# Side-chain replacements in a minibinder for a GNAT family acetyltransferase

The target was a GNAT family acetyltransferase from Methylophilaceae.

Target sequence: MTVQRTKLIIHTLAMHDPLWPACCHIRQRVFIEEQHVPVSLEWDETDETALHLLASRDGQAVACARVVPEGYIGRMAVLPEWRRQGVGEALLLQAIQTCRQFDVTHARLSAQMHAIGFYQQAGFEVCSEPYLDANILHVDMQLELV

Starting minibinder sequence: SAEAAEKERRLEAFRRKQKEEAGLTEAEYQELKRKYADVIDDDSLTLRELQFRFYIALQLFLRELAQ

A model of the two together, with the target as the first chain:
């Protein structure tokens, strides 16, 4: 007998949506609590003008991302208990598709060094030297959109 | 002006593409535009800002239809 998987549902929302607090909760847990990003660096004005993606499974918010209509993807976070289950991959594909909706030539992001392989599997290429952001090593990556 | 006409043309093209990709009927598309007119019809905004507002309005509308 095959165990049936529940669907991952991804919502697109602006700041102040009733679901926006769920994005905040995920970012609080992953970036502030787990990664120790300073609160003053986690929350910025870009949230007001960005598209926010919220992934849910089994009635629970499990992951989020942020897409600036000019093609920048950021704030990719999956709750620890939901990692390595395809959630991040599905969310990234939706973020890329969101960028395509706005006719930008490239999707762009800043990747933590340990995550480069994850983005490379989706076709992103490293396009900078390493640098520190919030005391974590990063590189810039980009993907040409068709 | 020619610039304003081009902006309006590009905005409608974007909106129609979104309608088709979402599978909305013409009636649903017109209802979406009417329901969110105060948010999506603002001549002082840039094309990118209007595209953003329409895209969010569409996502809210689709979520409402699914209920």
């Amino acid at each position: 007998m095959t165990v049936q998987r529940t669907k991952l549902i991804i919502h697109t929302l602006a700041m102040h949506d009733p679901l926006w607090p769920a994005c905040c909760h995920i970012r609080q847990r992953v970036f502030i609590e787990e990664q120790h990003v300073p609160v003053s660096l986690e929350w910025d004005e870009t949230d007001e003008t960005a598209l926010h993606l919220l992934a849910s499974r089994d009635g629970q918010a499990v992951a989020c991302a942020r897409v600036v209509p000019e093609g920048y993807i950021g704030r990719m976070a999956v709750l620890p208990e939901w990692r390595r289950q395809g959630v991040g991959e599905a969310l990234l594909l939706q973020a890329i598709q969101t960028c395509r909706q706005f006719d930008v030539t490239h999707a762009r992001l800043s990747a933590q060094m340990h995550a480069i392989g994850f983005y490379q599997q989706a076709g992103f290429e490293v396009c900078s030297e390493p640098y520190l952001d919030a005391n974590i090593l990063h590189v810039d990556m980009q993907l040409e959109l068709v | 002006s020619a610039e304003a006409a081009e902006k309006e043309r590009r905005l409608e093209a974007f909106r129609r593409k979104q309608k088709e990709e979402a599978g909305l009927t013409e009636a649903e598309y017109q209802e979406l535009k009417r329901k969110y007119a105060d948010v999506i019809d603002d001549d002082s905004l840039t094309l990118r800002e209007l595209q953003f507002r329409f895209y969010i309005a569409l996502q809210l509308f689709l979520r409402e239809l699914a209920q």

Every structure described here, and every gain, loss or lack of change in binding, was computed rather than measured.

1. With A2P, E49Q and Q59N, the variant was predicted to bind better than the starting design. Binder positions 2 (helix 1) and 49 (helix 3) had no lasting target contact before or after. In helix 3, N59 kept the glutamine's contact with target T12, using an amide side chain one carbon shorter. The contacts did not explain the gain, and all three replacements passed together into the working design.

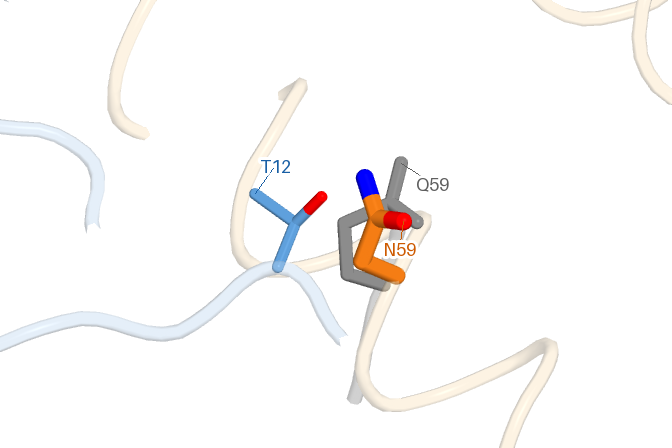
Q59N beside target T12, with the old side chain in gray, the new one in orange and the target in blue. Dashes in these pictures mark polar contacts in a single prediction; the text follows the consensus of the predictions, so the two can differ.

2. R15E, Q18F and E21K, all in helix 1, gave a variant predicted to bind far worse than the working design. Binder R15 had no steady partner, but Q18 and E21 had both hydrogen-bonded to target Q101. Phenylalanine cannot supply that bond, and lysine reverses the glutamate's charge. Losing this polar pairing may have mattered, although the variant could not be placed reliably on the target.

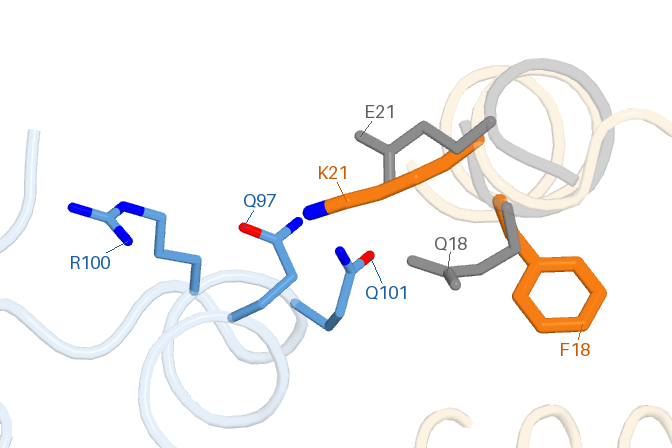
E21K and Q18F near target Q97, R100 and Q101, with the variant overlaid on the earlier pose.

3. The variant carrying Q18F, A37R and I56G was predicted to bind much worse, and its position on the target was uncertain. The replacements removed the binder amide that bonded to target Q101 and the helix 3 isoleucine that lay against target L13, A14 and L51. Binder A37, in helix 2, had made no stable contact. Their separate effects could not be told apart.

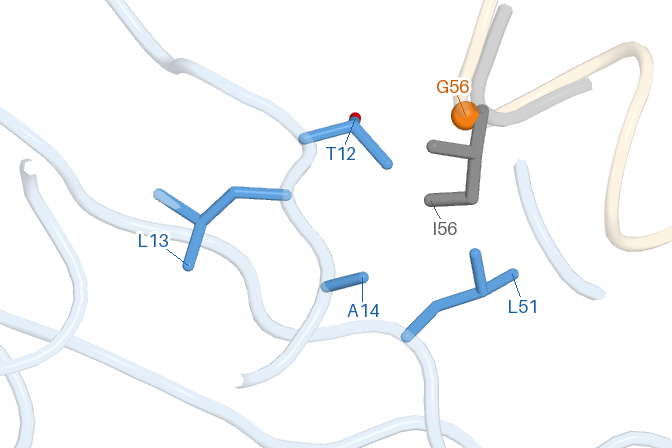
I56G overlaid on the earlier pose, beside target T12, L13, A14 and L51.

4. Combining K17R, Q18F and I56G also made predicted binding far worse, with no dependable complex. Binder K17, in helix 1, had only grazed target R100 and Q101, while the side chains at 18 and 56 were changed as before. Q18F was common to variants 2 to 4, which cast suspicion on a bulky ring beside polar target Q101, but it had always come with other replacements.

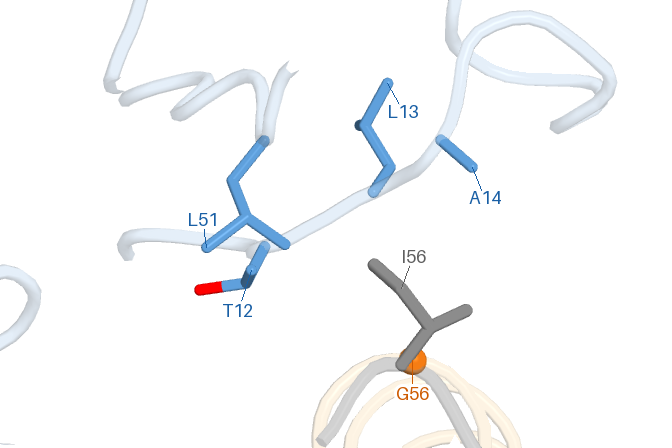
Target T12, L13, A14 and L51 around I56G, with this variant superimposed on the earlier pose.

5. Q51L and L60D, both in helix 3, were predicted to weaken binding greatly and left no trustworthy bound arrangement. Binder Q51 had rested against target F102, and L60 had lightly touched target D17. An aspartate there could have repelled D17, while a branched leucine at 51 might have fitted F102 poorly. Either was plausible.

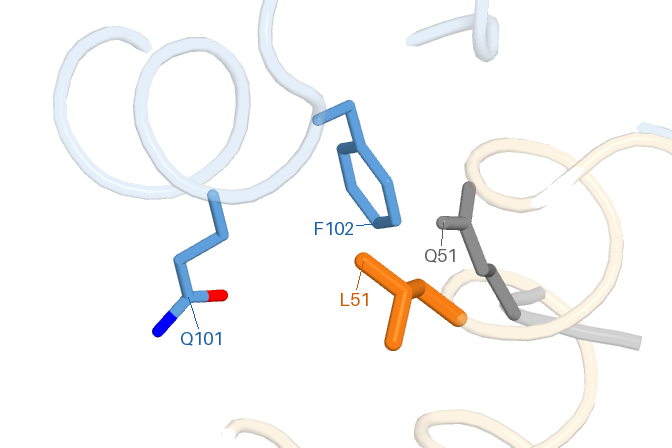
Q51L beside target Q101 and F102.

6. With R48Y alone, the binder was predicted to bind far worse. R48, in helix 3, had hydrogen-bonded to the backbone of target P69 and lain against P69 and F102, both loop residues. The variant had no reliable placement, suggesting that a rigid aromatic ring could not stand in for arginine's flexible stem and hydrogen-bonding tip.

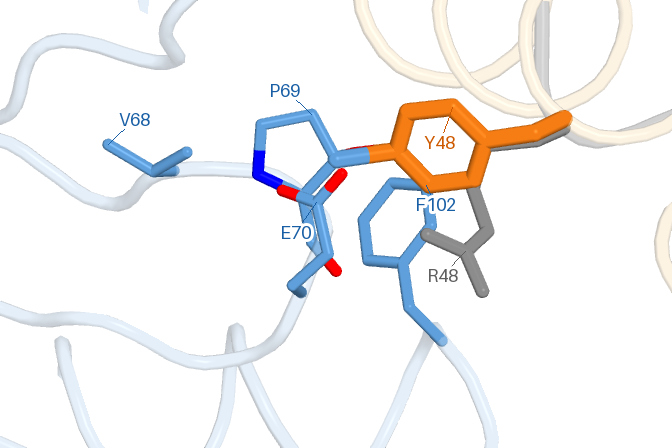
R48Y among target V68, P69, E70 and F102.

7. The A66N variant was predicted to bind about as well as the working design. Neither alanine nor asparagine at this site near the end of helix 3 contacted the target consistently, which probably explained the indifference. The working design kept A66.

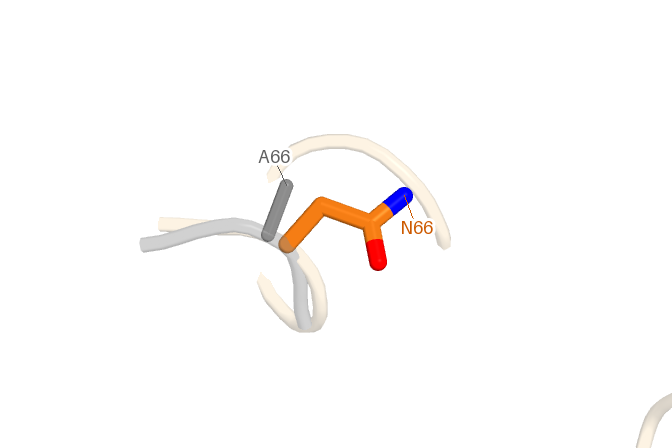
A66N, with no target residue near enough to be drawn.

8. R48G produced a variant predicted to bind much worse, with no convincing bound structure. Glycine removed the whole side chain that had reached target P69 and F102, and it may also have loosened helix 3. Since both a large ring and no side chain fared badly, the position appeared to need something more specific than bulk or free space.

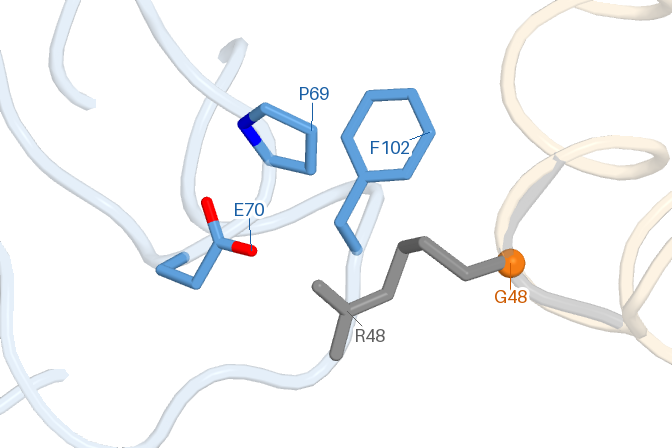
R48G laid over the earlier pose, near target P69, E70 and F102.

9. K17R and E20R, both in helix 1, gave a variant predicted to bind better. Where the lysine had merely brushed target R100 and Q101, binder R17 hydrogen-bonded to the Q101 backbone and formed a salt bridge with target D103. Arginine's broad charged tip suits such paired interactions, making it the likelier contributor. Binder position 20 stayed out of steady contact, though its charge reversal could also have helped. Both replacements joined the working design.

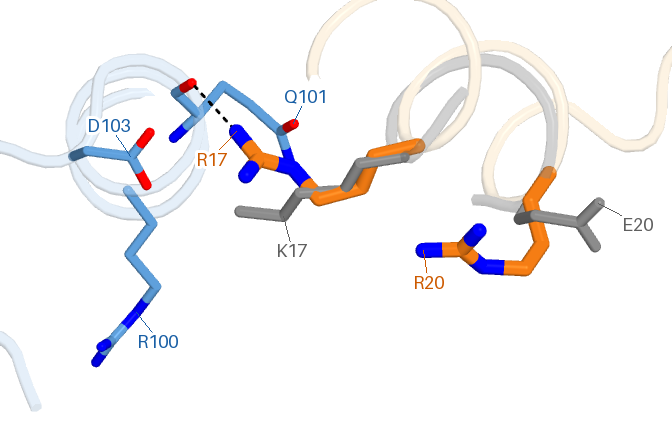
K17R and E20R with target R100, Q101 and D103.

10. Predicted binding was far worse with R48Q, F52Y and Y55H in helix 3, and the complex could not be modelled with confidence. Binder R48 had bonded to the backbones of target P69 and F102. Binder F52 had covered target T49, A50, L51 and P69, and Y55 had met target T12, L51, Q101 and F102. A shorter reach at 48, a buried hydroxyl at 52 or a smaller, more polar ring at 55 could each have been costly.

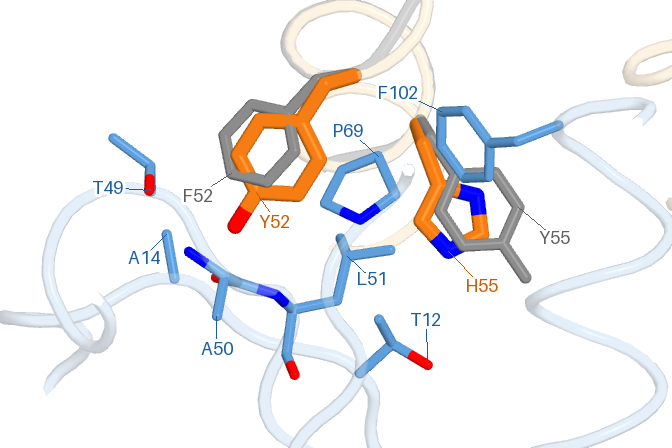
F52Y and Y55H superimposed on the earlier pose, with target T12, A14, T49, A50, L51, P69 and F102.

11. The variant with E21M and Y55N was predicted to bind much worse and had no well-defined position on the target. Methionine lacked the carboxylate through which binder E21 had bonded to target Q101. Asparagine was probably too small and polar to replace the tyrosine ring against target L51 and F102. Neither effect was isolated.

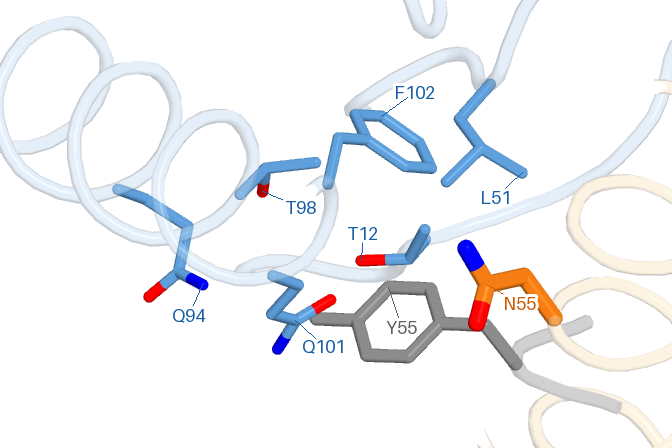
Y55N among target T12, L51, Q94, T98, Q101 and F102.

12. R48I, Y55F and I56L together were predicted to make binding far worse. Binder I48 only skimmed target P69, losing arginine's backbone hydrogen bonds and its contact with target F102. Binder F55 kept target L51, Q101 and F102 but exchanged T12 for T98, while L56 kept the isoleucine's partners. Elsewhere, the salt bridge from binder R17 to target D103 disappeared. Hydrophobic packing apparently could not make up for the missing polar interactions.

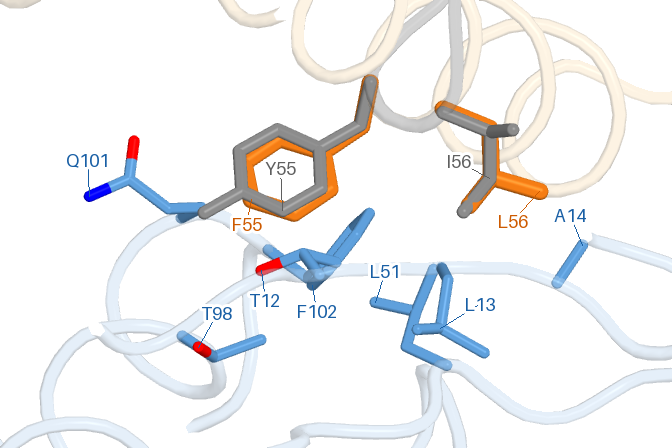
Y55F and I56L against target T12, L13, A14, L51, T98, Q101 and F102.

13. With I56G on its own, the variant was predicted to bind better and became the working design. The isoleucine had pressed against target L13, A14 and L51, whereas glycine only just reached A14, H16 and L51. In exchange, binder Y36 and V39 in helix 2 settled against target H16, and binder Q49 met target T49. Binder R17 lost its bond to the target Q101 backbone, F52 left target T49, and R63 left target H11. Removing the side chain seemingly let the surfaces fit differently, which also made I56G alone an unlikely explanation for variants 3 and 4.

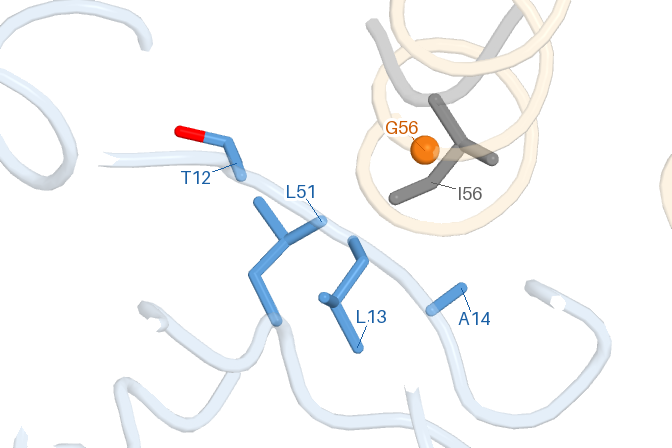
I56G beside target T12, L13, A14 and L51.

14. E28Q, Q49E and G56A yielded a variant predicted to bind worse. Binder position 28, in helix 2, remained without a steady partner, and E49 lay against target T49 and P69 just as glutamine had. Binder A56 made firmer contact with target L13 and A14, and R17 regained its bond to the target Q101 backbone. These contacts did not account for the decline; the new charge at 49 and the methyl group at 56 were both candidates.

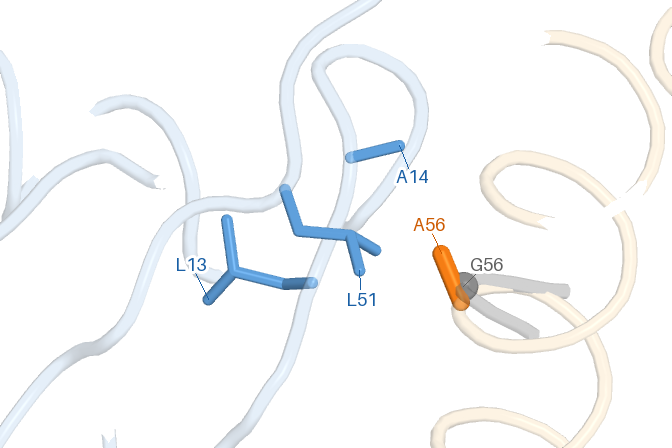
G56A next to target L13, A14 and L51.

15. After the single replacement Q49S, the binder was predicted to bind far worse. Glutamine had lain across target T49 and P69, but serine hydrogen-bonded to target D133 instead, and the binder shifted on the target. Serine was probably too short to preserve the packing, and a new hydrogen bond did not compensate.

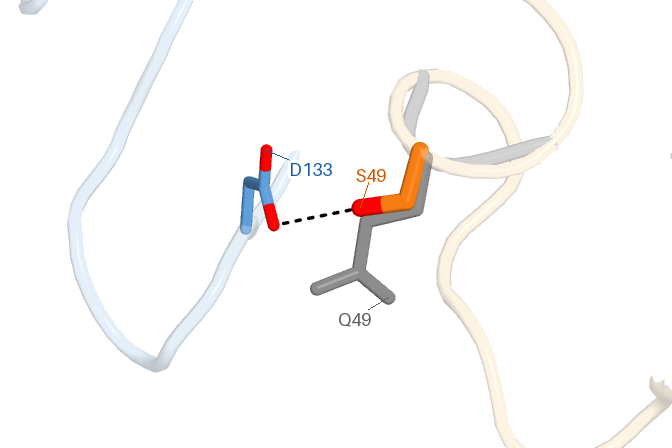
Q49S and target D133, with the old binder overlaid on the new pose.

16. The helix 3 variant R48A, Q49I and R63I was predicted to bind much worse, with no credible placement. Binder R48 had touched target P69, Q49 had touched target T49 and P69, and R63 had formed a salt bridge with target D17 while resting on L19. Nonpolar side chains could not keep that charge pair and may have fitted the other sites poorly.

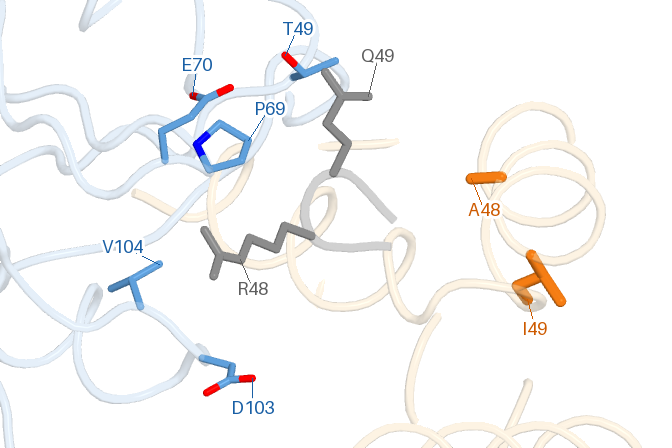
R48A and Q49I laid over the earlier pose, near target T49, P69, E70, D103 and V104.

17. R53Q and R63N, also in helix 3, led to far worse predicted binding and an uncertain complex. Binder R53 had hydrogen-bonded to the backbone of target E48, and R63 had engaged target D17 and L19. The shorter, neutral amides presumably lacked the necessary reach or charge, though neither replacement was tested alone.

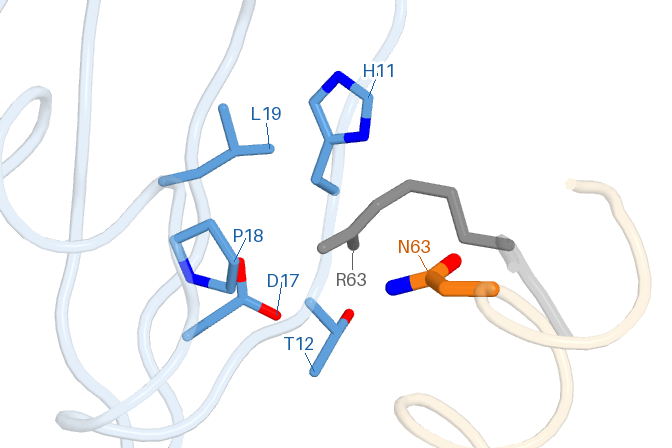
R63N with target H11, T12, D17, P18 and L19.

The best design overall was variant 13, which carried A2P, K17R, E20R, E49Q, I56G and Q59N. It was predicted to bind far better than the starting design, and its interface was modelled with confidence.

Final sequence: SPEAAEKERRLEAFRRRQKREAGLTEAEYQELKRKYADVIDDDSLTLRQLQFRFYGALNLFLRELAQ

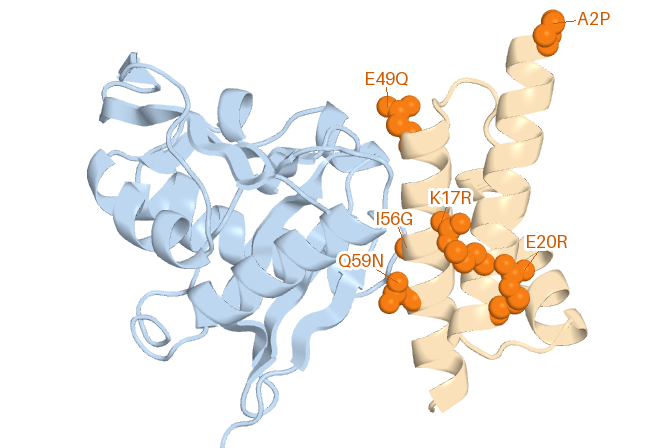
The whole final complex, with the target in pale blue, the binder in pale orange and side chains that differ from the start as orange spheres.

For this target, the predictions favored an interface carried by binder helix 3, with aromatic residues at its center. F52 covered target A50, L51, V67, V68, P69 and F102, while Y55 met target T12, L51, Q101 and F102. Around them, binder F14 and Q51 leaned on target F102, N59 on target T12, and L60 on target D17 and P18. Glycine was preferred to isoleucine at 56, apparently letting binder Y36 and V39 reach target H16.

The predictions also favored long polar side chains around that center. Single replacements gave the clearest support for arginine at binder position 48 and for glutamine over serine at 49. Arginines at 17, 53 and 63, seen pairing with target backbone or acidic groups, were supported only by combined changes. The replacements most clearly to avoid were R48Y, R48G and Q49S. With less certainty, the predictions also disfavored phenylalanine at 18, loss of glutamate at 21, smaller polar residues at 55 and an acid at 60.